# Nanobody variants against a Deinococcus DUF559 domain-containing protein

Target, a DUF559 domain-containing protein from Deinococcus (possibly one domain of it): MTPEEALLWRHLRGKKLGVSFRRQEPMGRYVADFVCYEQSLVIELDGSQHLNSEADRQRDADMAEHGFETLRFWNHEIRNNLSGVLERIQQTLEARGEL

Starting nanobody, numbered sequentially rather than by an antibody scheme: QVQLVESGGGLVQPGGSLRLSCAASGFTFSKALMTWVRQAPGKGPEWIADINILGYTDRDDSTKGRFTISRDNAKNTLYLQMTSLKPEDTALYYCTALGYDDSPSGRLIEYRGPGTQVTVSS

Modelled complex:
């Protein structure tokens, strides 16, 4: 688990945003960095070496077929704008909870 | 230079209350996840509660109804309100701060204070 994933987990764990997340969760053939089953939200953190978005598009489409929205953040966003990352996660959870 | 200085400990009777403070300096307090930890004699450290940069909290079930973590970013101070204290709460209480430093590389760093002693005895 990267330092950025460990840090984000510390801010999410314990239902801090009102819902439960799981880390490194097997979801079919994929392993999600974070998932909230209650609101069907997957969160993925990507390092600067992340190159090809085609695999990401297929992964996200597979998740979407099962009702999951995927949020992706760069590791530098965790380091440089963690409050913005958390606010976007919270807003997404709220939007999904209204439907 | 980072400093965390705890205060508010002391000797208290069972059933009593204390408010611990952790004064922070040398880093951007509002960007750090803050934690209270305690360590009783002869035991390993025990996590009590933490509070994230948006002010949301997580806490251990064993103290859930008695201890409340809070923060005041304007005063760079973390708090632990303790009520209904029991002898088993006797320990050294210290805070930690977890966050990235302000350097261009942005290293993830955890700082710890020296702690304040809480002794619950009749």
């Amino acid at each position: 688990m990267t330092p950025e994933e460990a840090l984000l987990w510390r801010h999410l764990r314990g239902k801090k945003l009102g819902v439960s997340f799981r880390r490194q969760e097997p979801m079919g053939r994929y392993v999600a960095d974070f998932v909230c089953y209650e609101q069907s939200l997957v969160i993925e953190l990507d390092g600067s070496q992340h190159l090809n978005s085609e695999a990401d598009r297929q992964r996200d489409a597979d998740m979407a077929e099962h009702g999951f929205e995927t949020l992706r953040f760069w590791n530098h966003e965790i380091r440089n704008n963690l409050s913005g990352v958390l606010e976007r996660i919270q807003q997404t959870l709220e939007a999904r909870g209204e439907l | 230079q980072v400093q965390l200085v705890e205060s508010g400990g002391g000797l208290v009777q069972p059933g009593g209350s204390l408010r611990l403070s952790c004064a922070a300096s040398g880093f951007t307090f509002s960007k750090a996840l803050m934690t209270w930890v305690r360590q009783a004699p002869g035991k390993g450290p025990e996590w009590i509660a933490d509070i994230n940069i948006l002010g949301y909290t997580d806490r251990d079930d064993s103290t859930k109804g008695r201890f409340t973590i809070s923060r005041d970013n304007a005063k760079n101070t973390l708090y632990l309100q303790m009520t209904s204290l029991k002898p088993e709460d006797t320990a050294l209480y210290y805070c930690t701060a977890l966050g990235y430093d302000d350097s261009p590389s942005g290293r993830l760093i955890e700082y710890r204070g020296p702690g304040t002693q809480v002794t619950v005895s009749s």

All structures and binding outcomes here are computed predictions, not measurements.

## Trial 1: G106D

Binder G106, in CDR3, has no steady contact with the target. What G106D does to predicted binding is weaken it. The variant cannot be placed reliably on the target, so contacts do not explain the loss. The starting nanobody remains the working design.

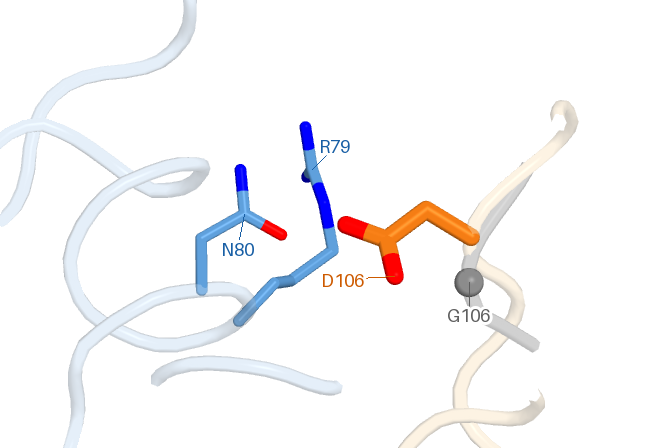
G106D near target R79 and N80, with the old side chain gray, the new one orange and target residues blue. Here and below, any dashes link polar atoms that lie close in one sampled model; the text counts only contacts that most of the models share.

## Trial 2: D58W

Binder D58, in CDR2, forms a salt bridge with target R13 and lies against G14 and K16. When introduced into this binder, D58W is predicted to impair binding. No dependable complex emerges, plausibly because a bulky, neutral ring cannot replace a negative charge beside this basic loop.

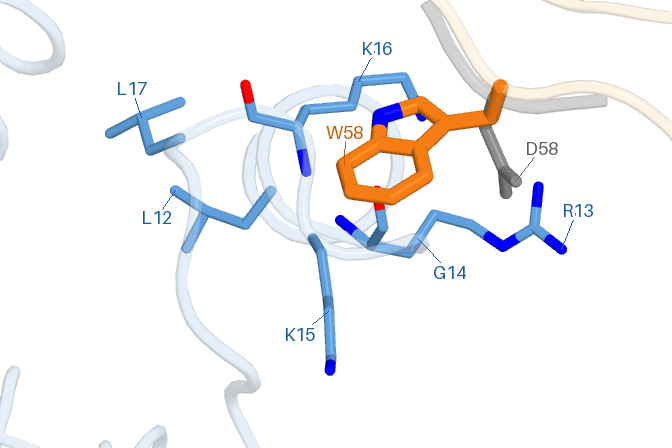
D58W overlaid on the earlier pose, near target R13, G14 and K16.

## Trial 3: L54I

Binder L54, in CDR2, rests on L86 and E87 of a target helix. The model estimates that L54I probably diminishes binding, and the swap is dropped. The variant's placement is uncertain. Isoleucine branches closer to the backbone than leucine and may fit the helix less comfortably.

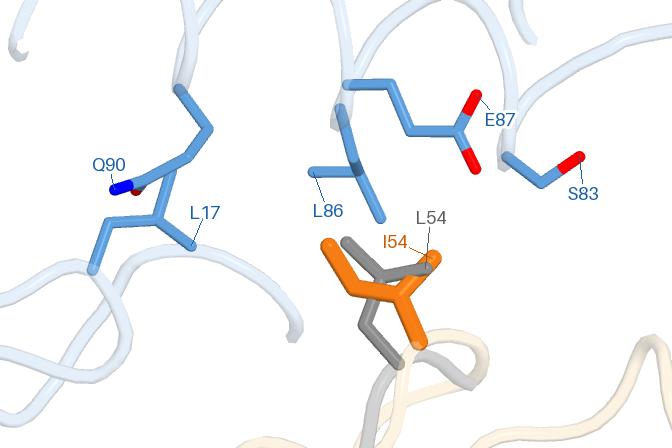
L54I near target S83, L86 and E87.

## Trial 4: Y56G

Binder Y56, in CDR2, lies against target K16 and L17 and hydrogen-bonds to Q90. What Y56G produces is far tighter predicted binding, and this variant becomes the working design.

G56 only grazes target K16, so new contacts do not explain the gain. The tyrosine may crowd the interface despite its interactions, or glycine may allow a backbone turn that seats the rest of CDR2 better.

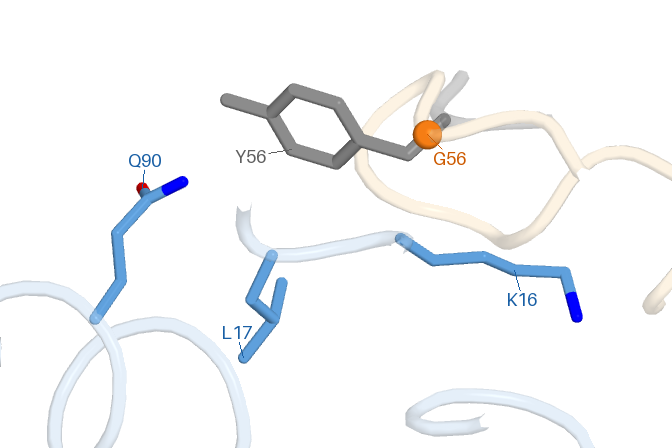
Y56G near target K16, L17 and Q90.

## Trial 5: G56F

Binder G56, which just brushes target K16, is swapped for an aromatic residue. What G56F does to modelled binding is weaken it greatly. The complex is no longer well defined. Phenylalanine lacks tyrosine's hydroxyl, so the trouble with both likely lies in their bulk or in losing glycine's flexibility.

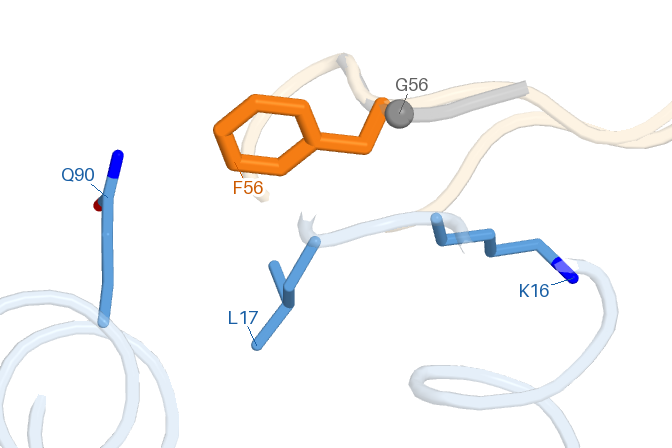
G56F near target K16, L17 and Q90.

## Trial 6: L54W and Y100H

Binder L54 contacts target L86 and E87, while Y100, in CDR3, sits against target L7 and R79. Introduced together, L54W and Y100H are predicted to impair binding severely. The model finds no convincing arrangement. Tryptophan may be too large and histidine too polar, but neither effect is isolated.

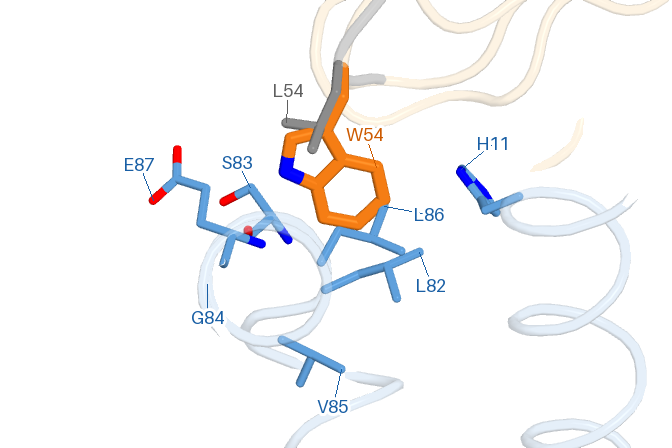
L54W overlaid on the earlier pose, near target S83, L86 and E87.

## Trial 7: G56D

Binder G56, in glancing contact with target K16, is swapped for an acidic residue. The model estimates that G56D sharply diminishes binding. No reliable geometry results, although a positive lysine is nearby. Even a short side chain fares poorly, supporting the idea that this position needs glycine's small size or backbone freedom.

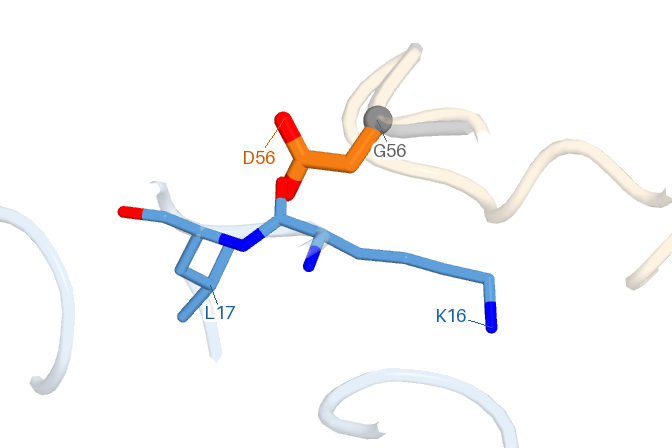
G56D overlaid on the earlier pose, near target K16 and L17.

## Trial 8: I53H

Binder I53, in CDR2, nestles among target H11, L82, S83 and L86. What I53H produces is far weaker predicted binding. The nanobody's position becomes uncertain. A flat, polar ring is probably a poor substitute for an aliphatic side chain on this largely hydrophobic patch.

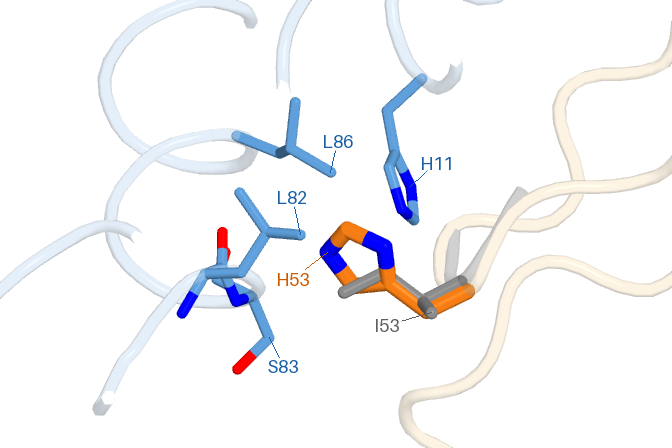
I53H overlaid on the earlier pose, near target H11, L82, S83 and L86.

## Trial 9: L33Q

Binder L33, in CDR1, leans on target R10 and H11. What L33Q does to computed binding is weaken it greatly. No trustworthy contacts can be read. Although arginine and histidine are polar, their carbon chain and ring face offer packing surfaces that likely suit leucine better than an amide.

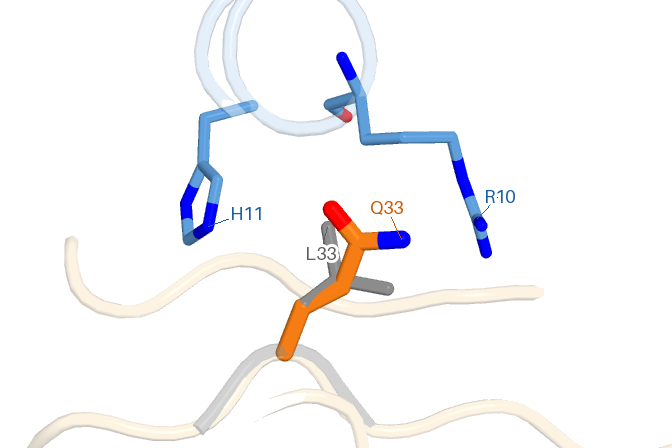
L33Q overlaid on the earlier pose, near target R10 and H11.

## Trial 10: L54Y

Binder L54, against target L86 and E87, is swapped for tyrosine. When introduced alone, L54Y is expected to impair binding severely. The model cannot settle on a complex. Taken with the isoleucine and tryptophan variants, this suggests that leucine's particular shape matters here.

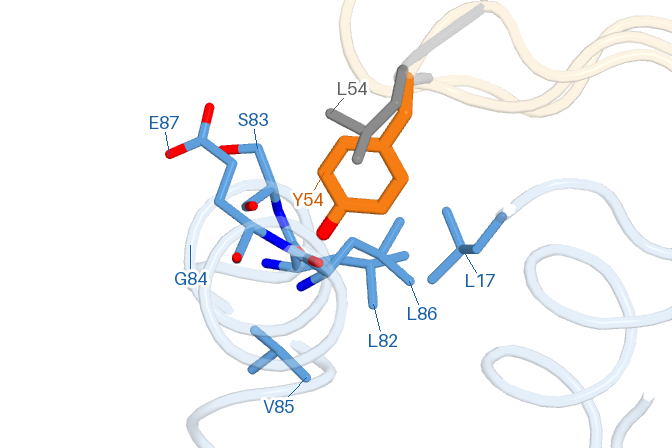
L54Y overlaid on the earlier pose, near target L17, L86 and E87.

## Trial 11: G56D and D58M

Binder G56 grazes target K16, and binder D58 pairs with target R13 while touching G14 and K16. The model estimates that G56D with D58M greatly diminishes binding. The interface is left unresolved. Methionine cannot form the salt bridge, but G56D alone already causes a large loss, so the share due to D58M is unknown.

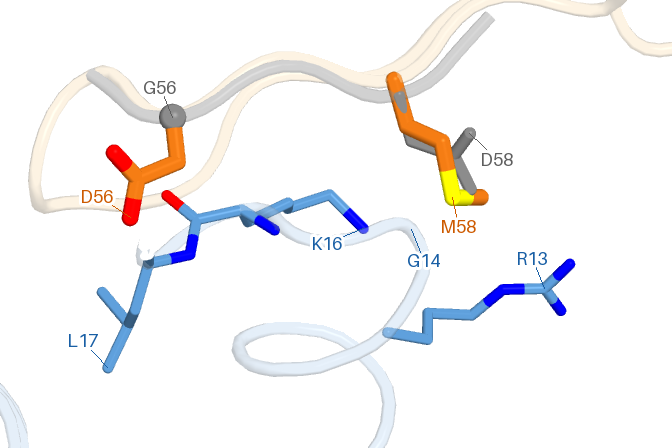
G56D and D58M overlaid on the earlier pose, near target R13, G14, K16 and L17.

## Trial 12: D58N and D102E

Binder D58 holds the salt bridge to target R13, whereas D102, in CDR3, makes no lasting target contact. What D58N and D102E produce together is far weaker predicted binding. No bound arrangement is credible. Losing the charge at 58 is the likelier cause, consistent with D58W, though D102E may contribute.

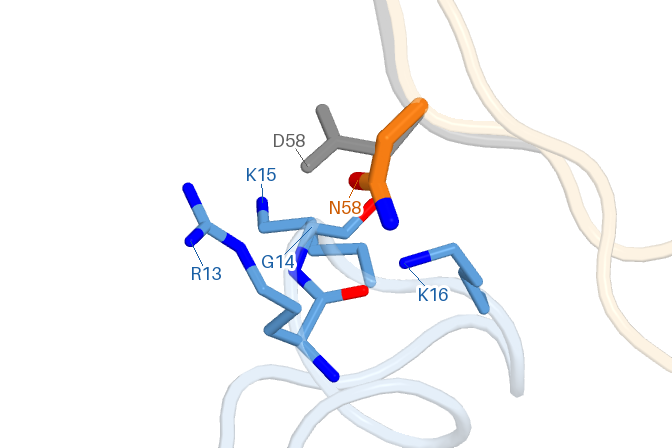
D58N overlaid on the earlier pose, near target R13, G14 and K16.

## Trial 13: Y100F

The working design still carries only Y56G, and its Y100 contacts target L7 and R79. What Y100F does to predicted binding is strengthen it, and the swap is kept.

F100 retains both contacts and adds target P3 and E4, while binder L108 picks up packing against P3. Removing the hydroxyl probably lets the ring settle closer to the helix without burying a polar group.

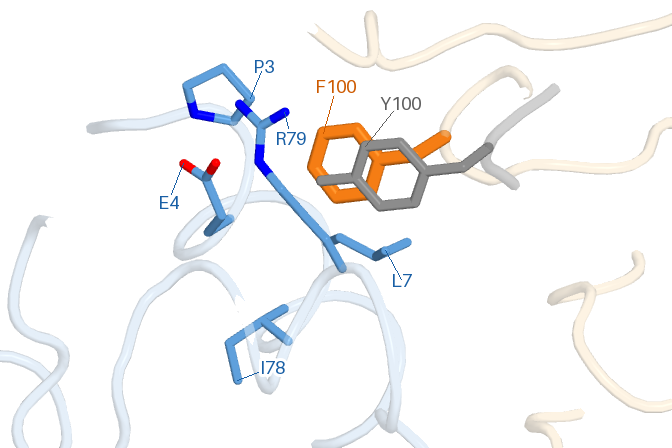
Y100F near target P3, E4, L7 and R79.

## Trial 14: T57A

Binder T57, in CDR2, only skims target G14 and K16. When introduced into this binder, T57A has essentially no effect on predicted binding and is not kept. A57 skims the same residues, suggesting that threonine's hydroxyl and extra methyl add little.

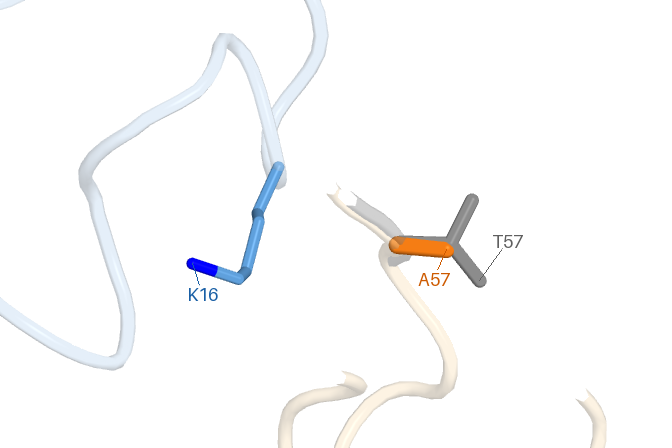
T57A near target K16.

## Trial 15: K31N and G106Q

Binder K31, in CDR1, has no steady target contact, and in the current working design the G106 backbone hydrogen-bonds to target R79. The model estimates that K31N with G106Q boosts binding, and both swaps are carried forward.

Q106 hydrogen-bonds to target R79 and N80 and rests against R79, while N31 still makes no lasting contact. This points to glutamine's long, neutral amide side chain as the likely source, although neither swap is tested alone.

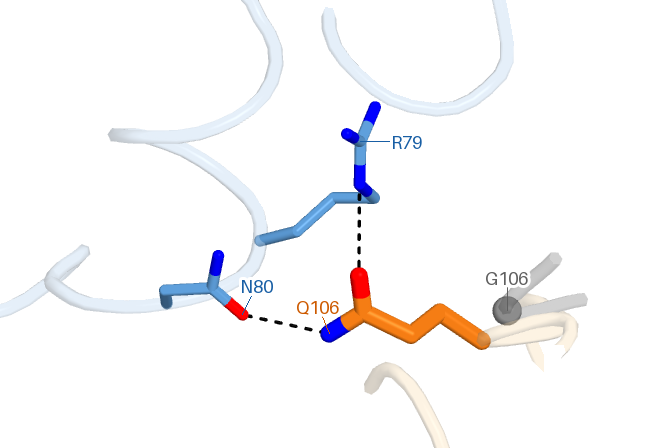
G106Q near target R79 and N80.

## Trial 16: S103G

Binder S103, in CDR3, does not consistently touch the target. What S103G produces is practically unaltered predicted binding, so the working design keeps serine. G103 likewise has no steady partner, which may explain the tolerance. Binder D50 gains packing against target K16 without evident benefit.

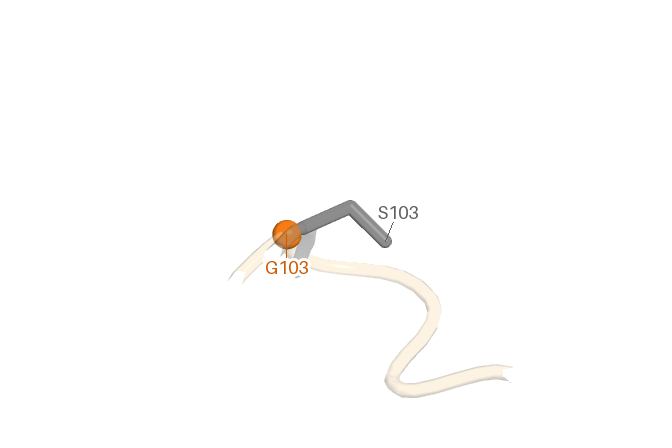
S103G, with no target residue close enough to be drawn.

## Trial 17: F100Y and Q106G

Binder F100 touches target P3, E4, L7 and R79, and binder Q106 hydrogen-bonds to target R79 and N80. What the reversions F100Y and Q106G do to modelled binding is weaken it. Y100 reaches only target L7 and R79, and G106 has no steady contact. This fits the earlier readings of both positions without separating their contributions.

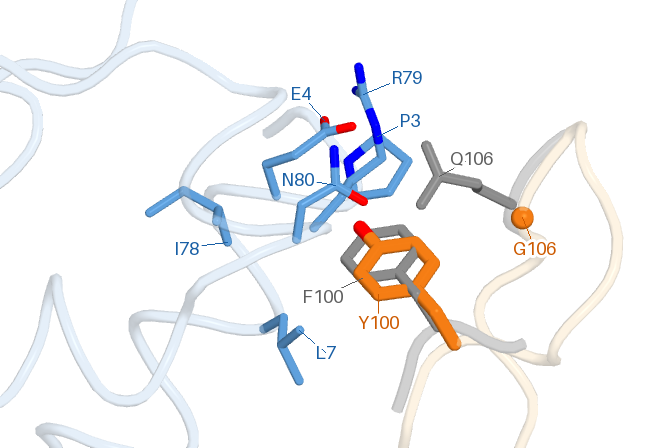
F100Y and Q106G near target P3, E4, L7, R79 and N80.

## Trial 18: L33H and T57Y

Binder L33 lies against target R10 and H11, and binder T57 lightly touches target G14 and K16. Introduced together, L33H and T57Y are predicted to impair binding severely, and neither is kept. The variant has no dependable placement. Losing leucine's packing would agree with L33Q, but a large ring at 57 could also crowd the target loop.

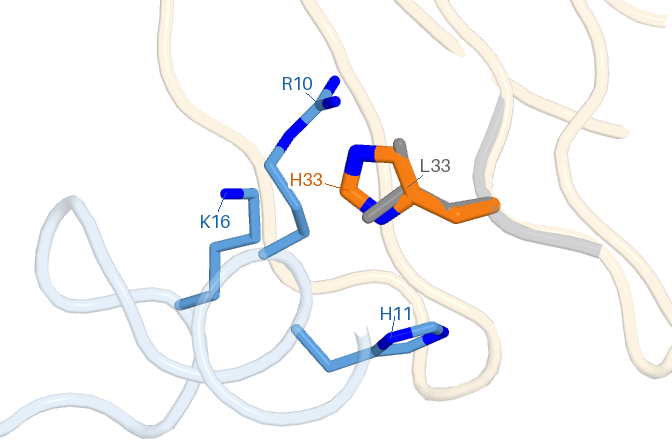
L33H overlaid on the earlier pose, near target R10, H11 and K16.

## The final design and what the target wants

The best design carries K31N, Y56G, Y100F and G106Q. It is predicted to bind far better than the start, with a confidently modelled interface.

Final sequence: QVQLVESGGGLVQPGGSLRLSCAASGFTFSNALMTWVRQAPGKGPEWIADINILGGTDRDDSTKGRFTISRDNAKNTLYLQMTSLKPEDTALYYCTALGFDDSPSQRLIEYRGPGTQVTVSS

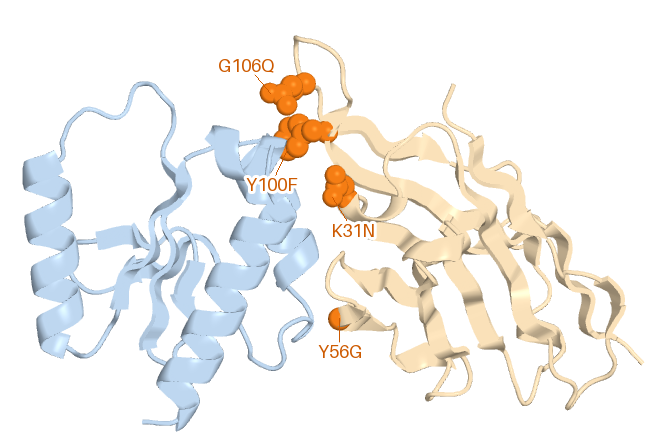
The whole final complex, with the target pale blue, the binder pale orange and side chains that differ from the start as orange spheres.

The predictions favor hydrophobic side chains against the target's helices: binder L33 on target R10 and H11, I53 among target H11, L82, S83 and L86, and L54 on target L86. At binder position 100 they prefer phenylalanine to tyrosine. Binder L98 and L108, never varied, add packing around target L7.

Around this packing, they favor matched polar partners: an acidic residue, D58, for target R13, and probably glutamine at 106 for target R79 and N80. Binder D50 forms salt bridges with target R10 and K16, while binder T35 and N52 hydrogen-bond to target R10 and the H11 backbone, respectively, though these three are untested. At binder position 56, glycine is strongly preferred over every side chain tried.

The predictions argue against polar replacements at binder positions 33 and 53, aromatic rings at 54, loss of the charge at 58 and aspartate at 106. Trimming the side chains at 57 or 103 is expected to make little difference.